The surface this nanobody covers on its target, a MmcQ/YjbR family DNA-binding protein from a Chloroflexota bacterium, is built mostly from helices. It mixes nonpolar side chains with charged ones and runs out onto a proline-rich loop near the C-terminus.

Target sequence: MTVEDAARLALALPEVNEGTRFGHRTWFVAGQGFAWERPLSKADVRRLGGEPPPEGPLLAVRVANLEEKEVLMMDPPHGFFDIEHFRGYPAVLVRLQLVDEDLLKMALVEAWHACAPPSLAAVAPPRPLRREG

Starting nanobody: QVQLVESGGGLVQPGGSLRLSCVDSRSNFSIYVKNWYRQAPGKERELVAALRPLGRTIYADSVKGRFTISRDNAKNTVYLQMRDLKPEDTAVYYCNLLDLFGPYRTPWGQGTQVTVSS

Modelled complex:
Amino acid sequence: MTVEDAARLALALPEVNEGTRFGHRTWFVAGQGFAWERPLSKADVRRLGGEPPPEGPLLAVRVANLEEKEVLMMDPPHGFFDIEHFRGYPAVLVRLQLVDEDLLKMALVEAWHACAPPSLAAVAPPRPLRREG
Amino acid sequence: QVQLVESGGGLVQPGGSLRLSCVDSRSNFSIYVKNWYRQAPGKERELVAALRPLGRTIYADSVKGRFTISRDNAKNTVYLQMRDLKPEDTAVYYCNLLDLFGPYRTPWGQGTQVTVSS
């Protein structure tokens, strides 16, 4: 998958808009950034301890809380990893080159739910979606 | 066409168990947020359990430890295993599968009746 694929899928979610945060493309739901481009900084690369940095574009995605992050990272999907900068922060990184569309959709749905206000997430009580006029 | 078929309800004594099933014929089943709701007479419909695509489960406080939501993606089926049933669990139970990427939401089905009575 590419960053443009991530943008297209993120913007297809309810009440999402694109902006920037710290110079990187960021997708927001109700003012909360739930996914963003996150290339590794020089400090991040140094903390890898000599391992080669991952190739290709990286997407950061929110997780609901640290407990859910811990469970996810015990057996992460292929292409999902963490960095020291995210220690104590409920987010993980996704190597977009290693994930298919379904897995990326799953990650974006999870991240959206982590950040959407309860009233918007609870609109999930299903009304048949009818397009307004 | 979207078709949801809830099943597995019935009459059971307090302390008993039931397993509800919901089958969805749609091709994107794996990415849906899977929900079970219930509605008792004269009350509003309430969320009972939810299962998000990466496996996160959410339960109403009244059912935590007694109900388990699960799925079988190969069968397009979501389950609600109910144990230690109580009279206050009496309701019509509804499955709802939410595609956040889709233009349409699944309409409510007829549900499956669960009655807990001695």

Nanobody residues are numbered sequentially along the chain. At the start, the binder's CDR2 lies against target M106, V109 and E110 and reaches E68 and H113. CDR1 meets target K105, M106 and H113, while CDR3 covers a nonpolar patch that includes target L9, A12, L13 and W112.

All structures and effects here come from computation, with none measured in an experiment. Each candidate is compared with its parent, the best design so far.

What happens when CDR3 takes F101Y, P103W and R105Y together?

Prediction: The combination is computed to be strongly unfavorable, and the parent stays. Binder F101 originally rests against target L9, A12, L13, K105 and V109, binder R105 lies against target R127, and P103 has no lasting contact. The candidate cannot be placed reliably on the target, and no single replacement can be blamed.

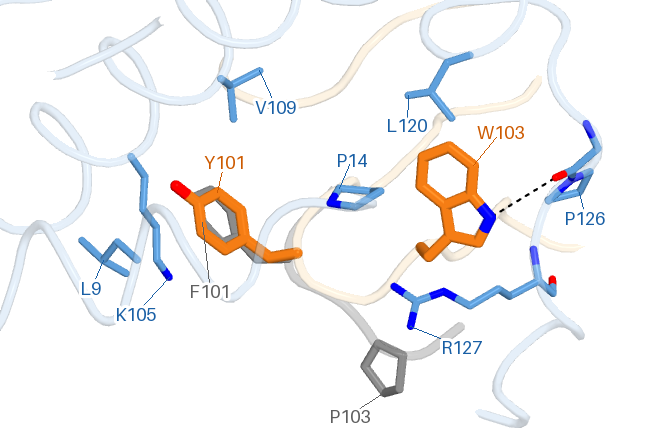
F101Y and P103W, with old side chains gray, new ones orange, and target residues including L9, P14, K105, V109 and P126 blue. Here and below, any dashes link polar atoms that lie close in one sampled model; a bond that most other predictions lack is treated as absent in the text.

What does L54A do in CDR2?

Prediction: Predicted affinity decreases sharply. In the parent, L54 touches target M106 and E110, and its backbone hydrogen-bonds to E110. With alanine, no dependable binding arrangement emerges. Alanine has the same backbone groups, which suggests that leucine's nonpolar bulk is needed to seat the loop.

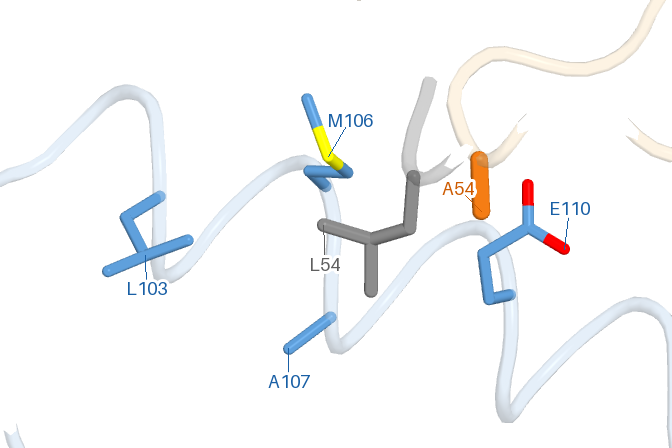
L54A beside target L103, M106, A107 and E110.

How does G102Q fare in CDR3?

Prediction: It is computed to be favorable, and this candidate becomes the parent. Neither glycine nor glutamine holds a contact with the target, but the binder shifts and its framework W108 gains contact with target P128. Glutamine may restrict the loop's flexibility, although the contacts do not establish a cause.

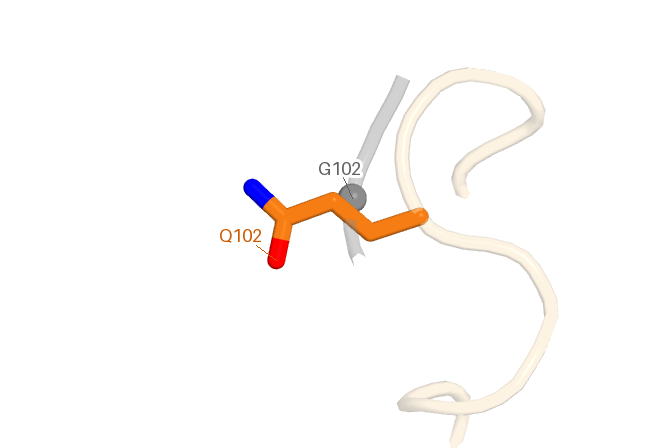
G102Q, with no target residue near enough to be drawn.

Suppose CDR1 takes S30W: what follows?

Prediction: Predicted affinity decreases, so serine stays. S30 only grazes target D102 and M106, whereas tryptophan lies against both, and binder L98 gains contact with target P125. These gains do not explain the result, and they show that more contact need not mean a better design.

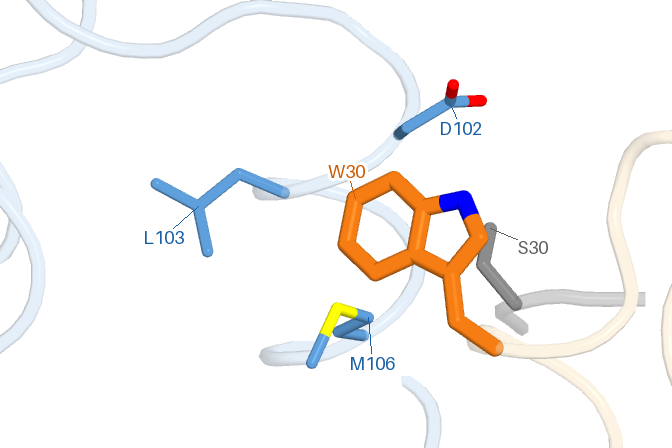
S30W near target D102, L103 and M106.

What about R56S, which removes a positive charge from CDR2?

Prediction: Predicted affinity increases, and S56 is carried forward. Arginine forms a salt bridge with target E68. Serine still touches E68 and hydrogen-bonds to target E110 through both backbone and side chain. Binder L54 gains target F80 and A107, and binder V33 gains target H113, while binder R52 loses its salt bridge to E110. The small polar residue plausibly lets CDR2 settle closer, outweighing the lost charge pairs.

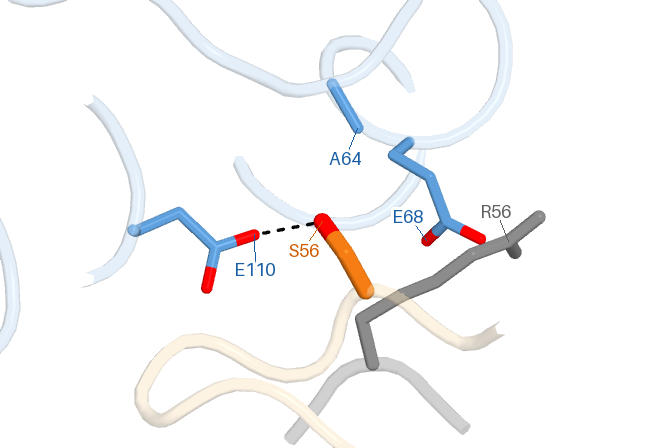
R56S with target A64, E68 and E110.

How does the interface respond to P53D in CDR2?

Prediction: This replacement is computed to be highly unfavorable. Proline touches target M106 and V109, but aspartate keeps only M106. Binder L54 loses its backbone hydrogen bond to target E110, among other losses, and gains such as a restored salt bridge from binder R52 to E110 do not compensate. A carboxylate probably suits this nonpolar spot poorly, and it lacks proline's hold on the backbone.

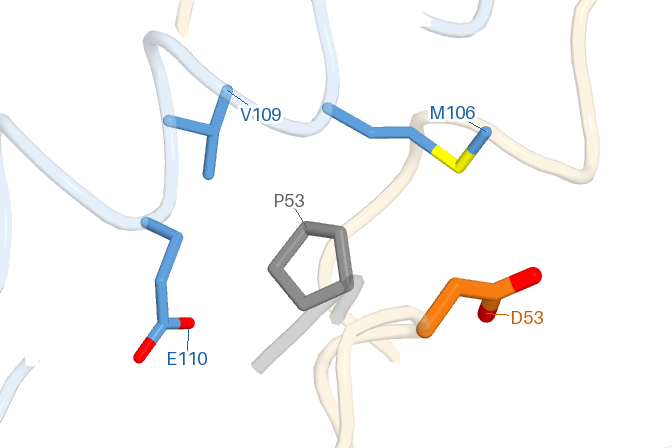
P53D beside target M106, V109 and E110.

And what of an aromatic ring at that position, P53F?

Prediction: Predicted affinity decreases steeply, and proline remains. Where the parent fits P53 against target M106 and V109, this candidate has no trustworthy placement. Nonpolar character alone appears insufficient, so proline's compact shape or backbone constraint may be what matters.

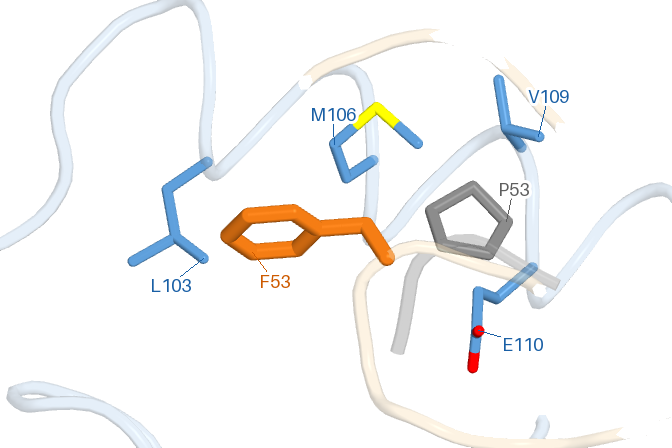
P53F with target L103, M106, V109 and E110.

What comes of I58N, farther along CDR2?

Prediction: The replacement is computed to be roughly neutral, and the parent is kept. Isoleucine only brushes target H113, and asparagine makes no persistent contact. A position at the rim apparently has little to lose.

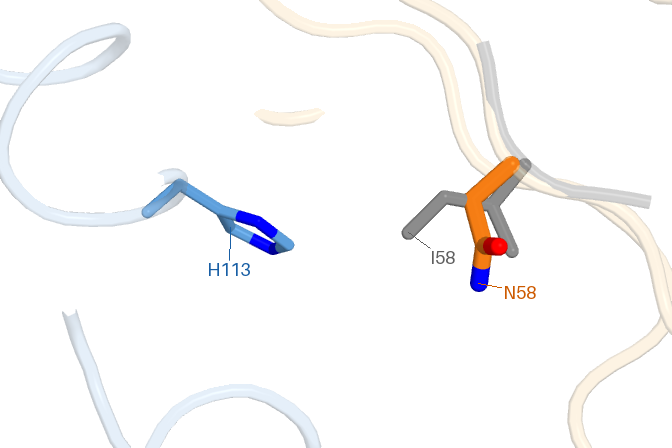
I58N near target H113.

What if I31V in CDR1 comes with R52L and I58E in CDR2?

Prediction: The set is computed to be favorable, and all three enter the parent. Binder V31 keeps isoleucine's contact with target K105 but loses M106. Binder L52 lies against target E110 and H113 as arginine does, without the hydrogen bond to H113. Binder E58, like isoleucine, just skims H113. Position 52 evidently can do without a positive charge, but the gain cannot be assigned to any one replacement.

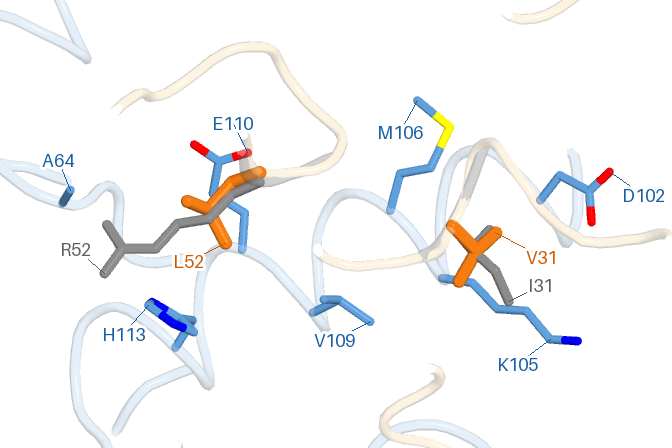
I31V and R52L among target residues including K105, M106, E110 and H113.

How do N28I and V31T in CDR1 fare alongside P53L in CDR2?

Prediction: There is a large decrease in predicted affinity. In the parent, N28 lightly touches target D102 and K105, V31 meets K105, and P53 meets M106 and V109. The candidate yields no reliable complex. Losing proline is a reasonable suspect given the earlier replacements there, but its effect is not isolated here.

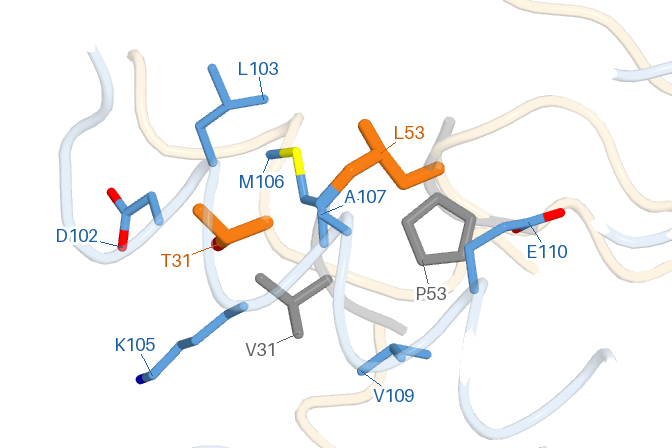
P53L and V31T with target residues including D102, K105, M106 and V109.

What does a positive charge do in CDR2 when it arrives as L54R?

Prediction: It is computed to be very unfavorable. The parent's leucine now nestles among target L72, F80, M106, A107 and E110. Arginine keeps L72 and the backbone hydrogen bond to E110, and adds a salt bridge with E110, but gives up F80, M106 and A107. The binder shifts, its S56 loses the hydrogen bonds to E110, and its R45 leaves target P126. A charge pair seems a poor exchange for a filled nonpolar pocket.

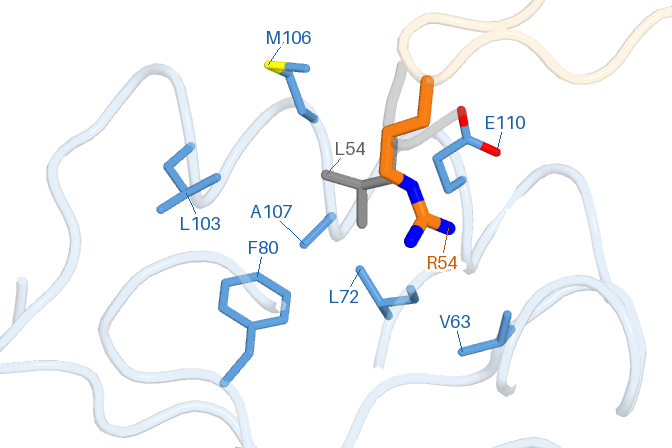
L54R among target residues including L72, F80, M106, A107 and E110.

Where does L52S, also in CDR2, take the design?

Prediction: Predicted affinity decreases greatly. Leucine rests against target E110 and H113, whereas the serine candidate sits differently on the target, with S52 against target L129. Arginine and leucine both offer a substantial hydrocarbon stretch, and serine may be too small to hold this part of the interface in place.

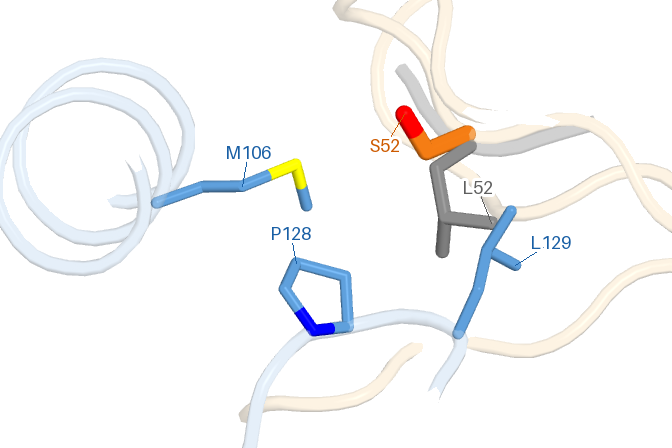
L52S with target M106, P128 and L129, the old binder overlaid on the new binding arrangement.

What is the effect of L54V, which exchanges one branched side chain for another?

Prediction: The exchange is computed to be strongly unfavorable. Valine retains target M106 and E110, including the backbone hydrogen bond, but no longer reaches L72, F80 or A107. The binder shifts, and a new backbone hydrogen bond from its G55 to E110 does not make up the difference. Together with alanine and arginine, this suggests that the pocket requires both reach and nonpolar character.

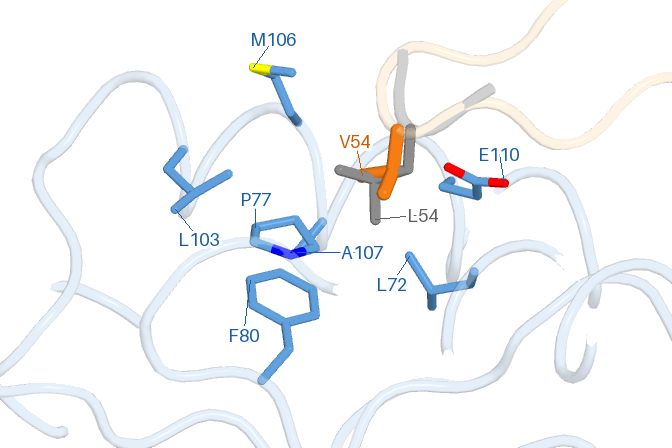
L54V with target residues including L72, F80, M106, A107 and E110.

How does valine do one position earlier, as P53V?

Prediction: Predicted affinity decreases by a wide margin. Proline's fit against target M106 and V109 gives way to a complex that cannot be modelled with confidence. Since valine is nonpolar and close to proline in size, the likely requirement is the ring itself and the loop shape it imposes.

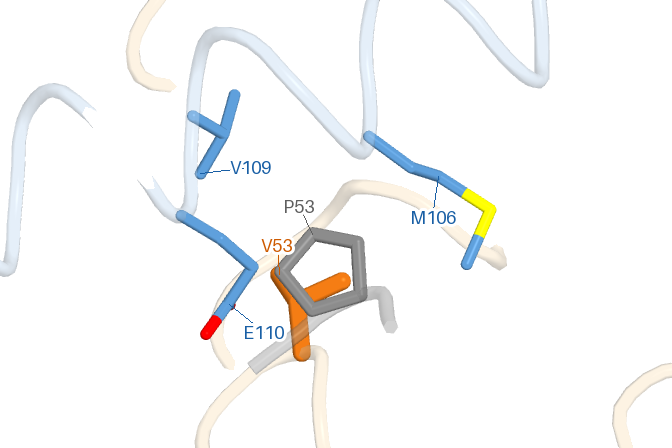
P53V beside target M106, V109 and E110.

What follows from N96M at the base of CDR3?

Prediction: Predicted affinity is essentially unchanged, and asparagine stays. Contact moves from target V123 with asparagine to A124 with methionine, while binder R45 loses target P126 and binder L98 loses V123. This edge of the interface seems to tolerate some rearrangement.

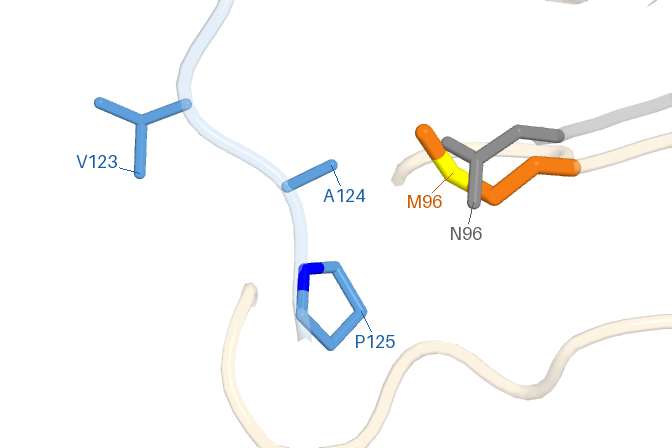
N96M next to target V123, A124 and P125.

How does CDR3 take to L100F?

Prediction: The replacement is computed to be unfavorable. Leucine and phenylalanine both lie against target P14 and W112, so the ring finds no new partner, and binder R45 loses contact with target P126. The stiffer, larger side chain may fit less well, though the contacts leave the cause open.

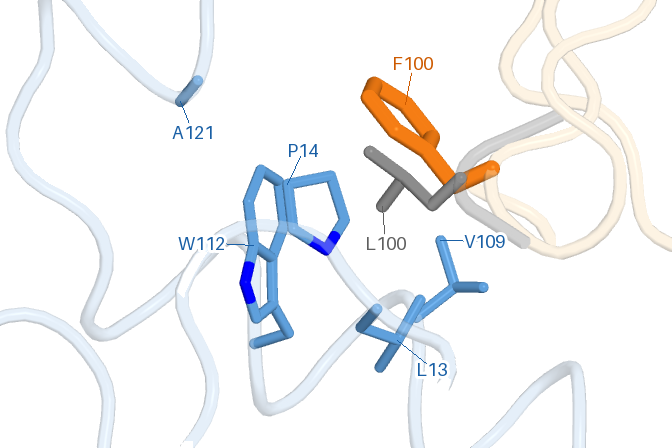
L100F with target L13, P14, V109, W112 and A121.

And what happens next door with F101W?

Prediction: It is computed to be about neutral, so the parent keeps F101. Tryptophan covers the same target residues, L9, A12, L13, K105 and V109, and adds a hydrogen bond to the backbone of L9. Elsewhere, gains such as binder L100 reaching target L13 accompany the loss of target P126 by binder R45 and W108. The patch appears to accept either ring.

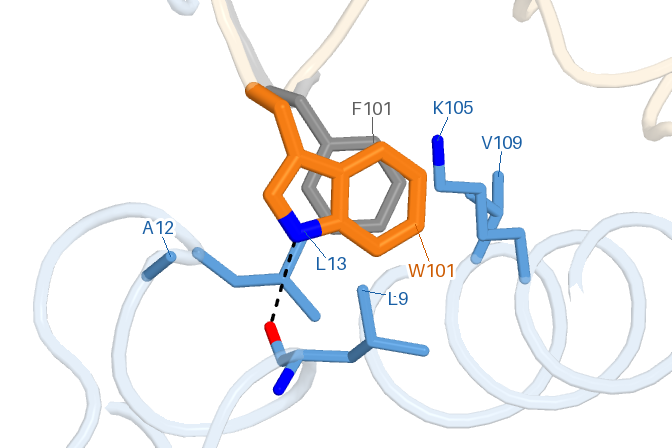
F101W against target L9, A12, L13, K105 and V109.

What results when F101W is joined by N35Y in CDR1 and S56D in CDR2?

Prediction: Predicted affinity decreases, and the parent stands. W101 again keeps phenylalanine's contacts and bonds to the backbone of target L9. Binder N35 only grazes target V123, whereas tyrosine hydrogen-bonds to the backbone of target A121. Binder D56 loses serine's hydrogen bonds to target E110 and puts a negative charge near both E68 and E110, and the binder shifts. With F101W neutral alone, repulsion is a plausible cause, but N35Y may also contribute.

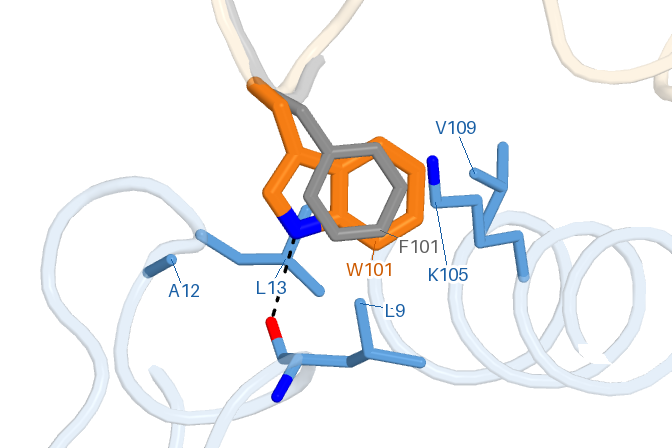
F101W in the combined candidate, with target L9, A12, L13, K105 and V109.

The best design overall carries I31V, R52L, R56S, I58E and G102Q. It is computed to be far more favorable than the starting nanobody, and its interface is modelled with confidence.

Final nanobody: QVQLVESGGGLVQPGGSLRLSCVDSRSNFSVYVKNWYRQAPGKERELVAALLPLGSTEYADSVKGRFTISRDNAKNTVYLQMRDLKPEDTAVYYCNLLDLFQPYRTPWGQGTQVTVSS

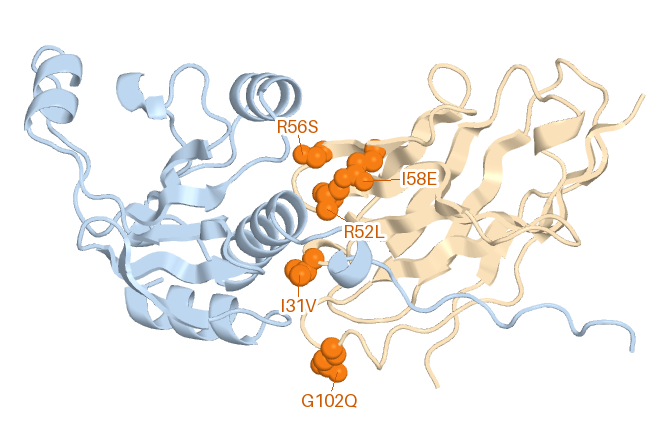
The whole final complex, with the target pale blue, the binder pale orange and the side chains that differ from the start as orange spheres.

So what does this target want from a binder? The predictions favor a closely fitted CDR2. That means a side chain with hydrocarbon bulk, such as leucine, at binder position 52 against target E110 and H113, proline at 53 against M106 and V109, and leucine at 54 reaching the pocket formed by L72, F80, M106 and A107. At 56 they favor a small, neutral serine that hydrogen-bonds to target E110.

In CDR3, they favor leucine over phenylalanine at 100, beside target P14 and W112, and accept phenylalanine or tryptophan at 101 on the patch around target L9, A12 and L13. Glutamine is preferred to glycine at 102 despite having no lasting contact, while binder positions 58 and 96 tolerate the changes tried.

The predictions argue against replacing binder P53, shortening or charging L54, shrinking 52 to serine, placing tryptophan at 30 and, less certainly, putting an acid at 56. On this surface, an added salt bridge or hydrogen bond is not expected to repay the loss of a snug nonpolar fit in CDR2.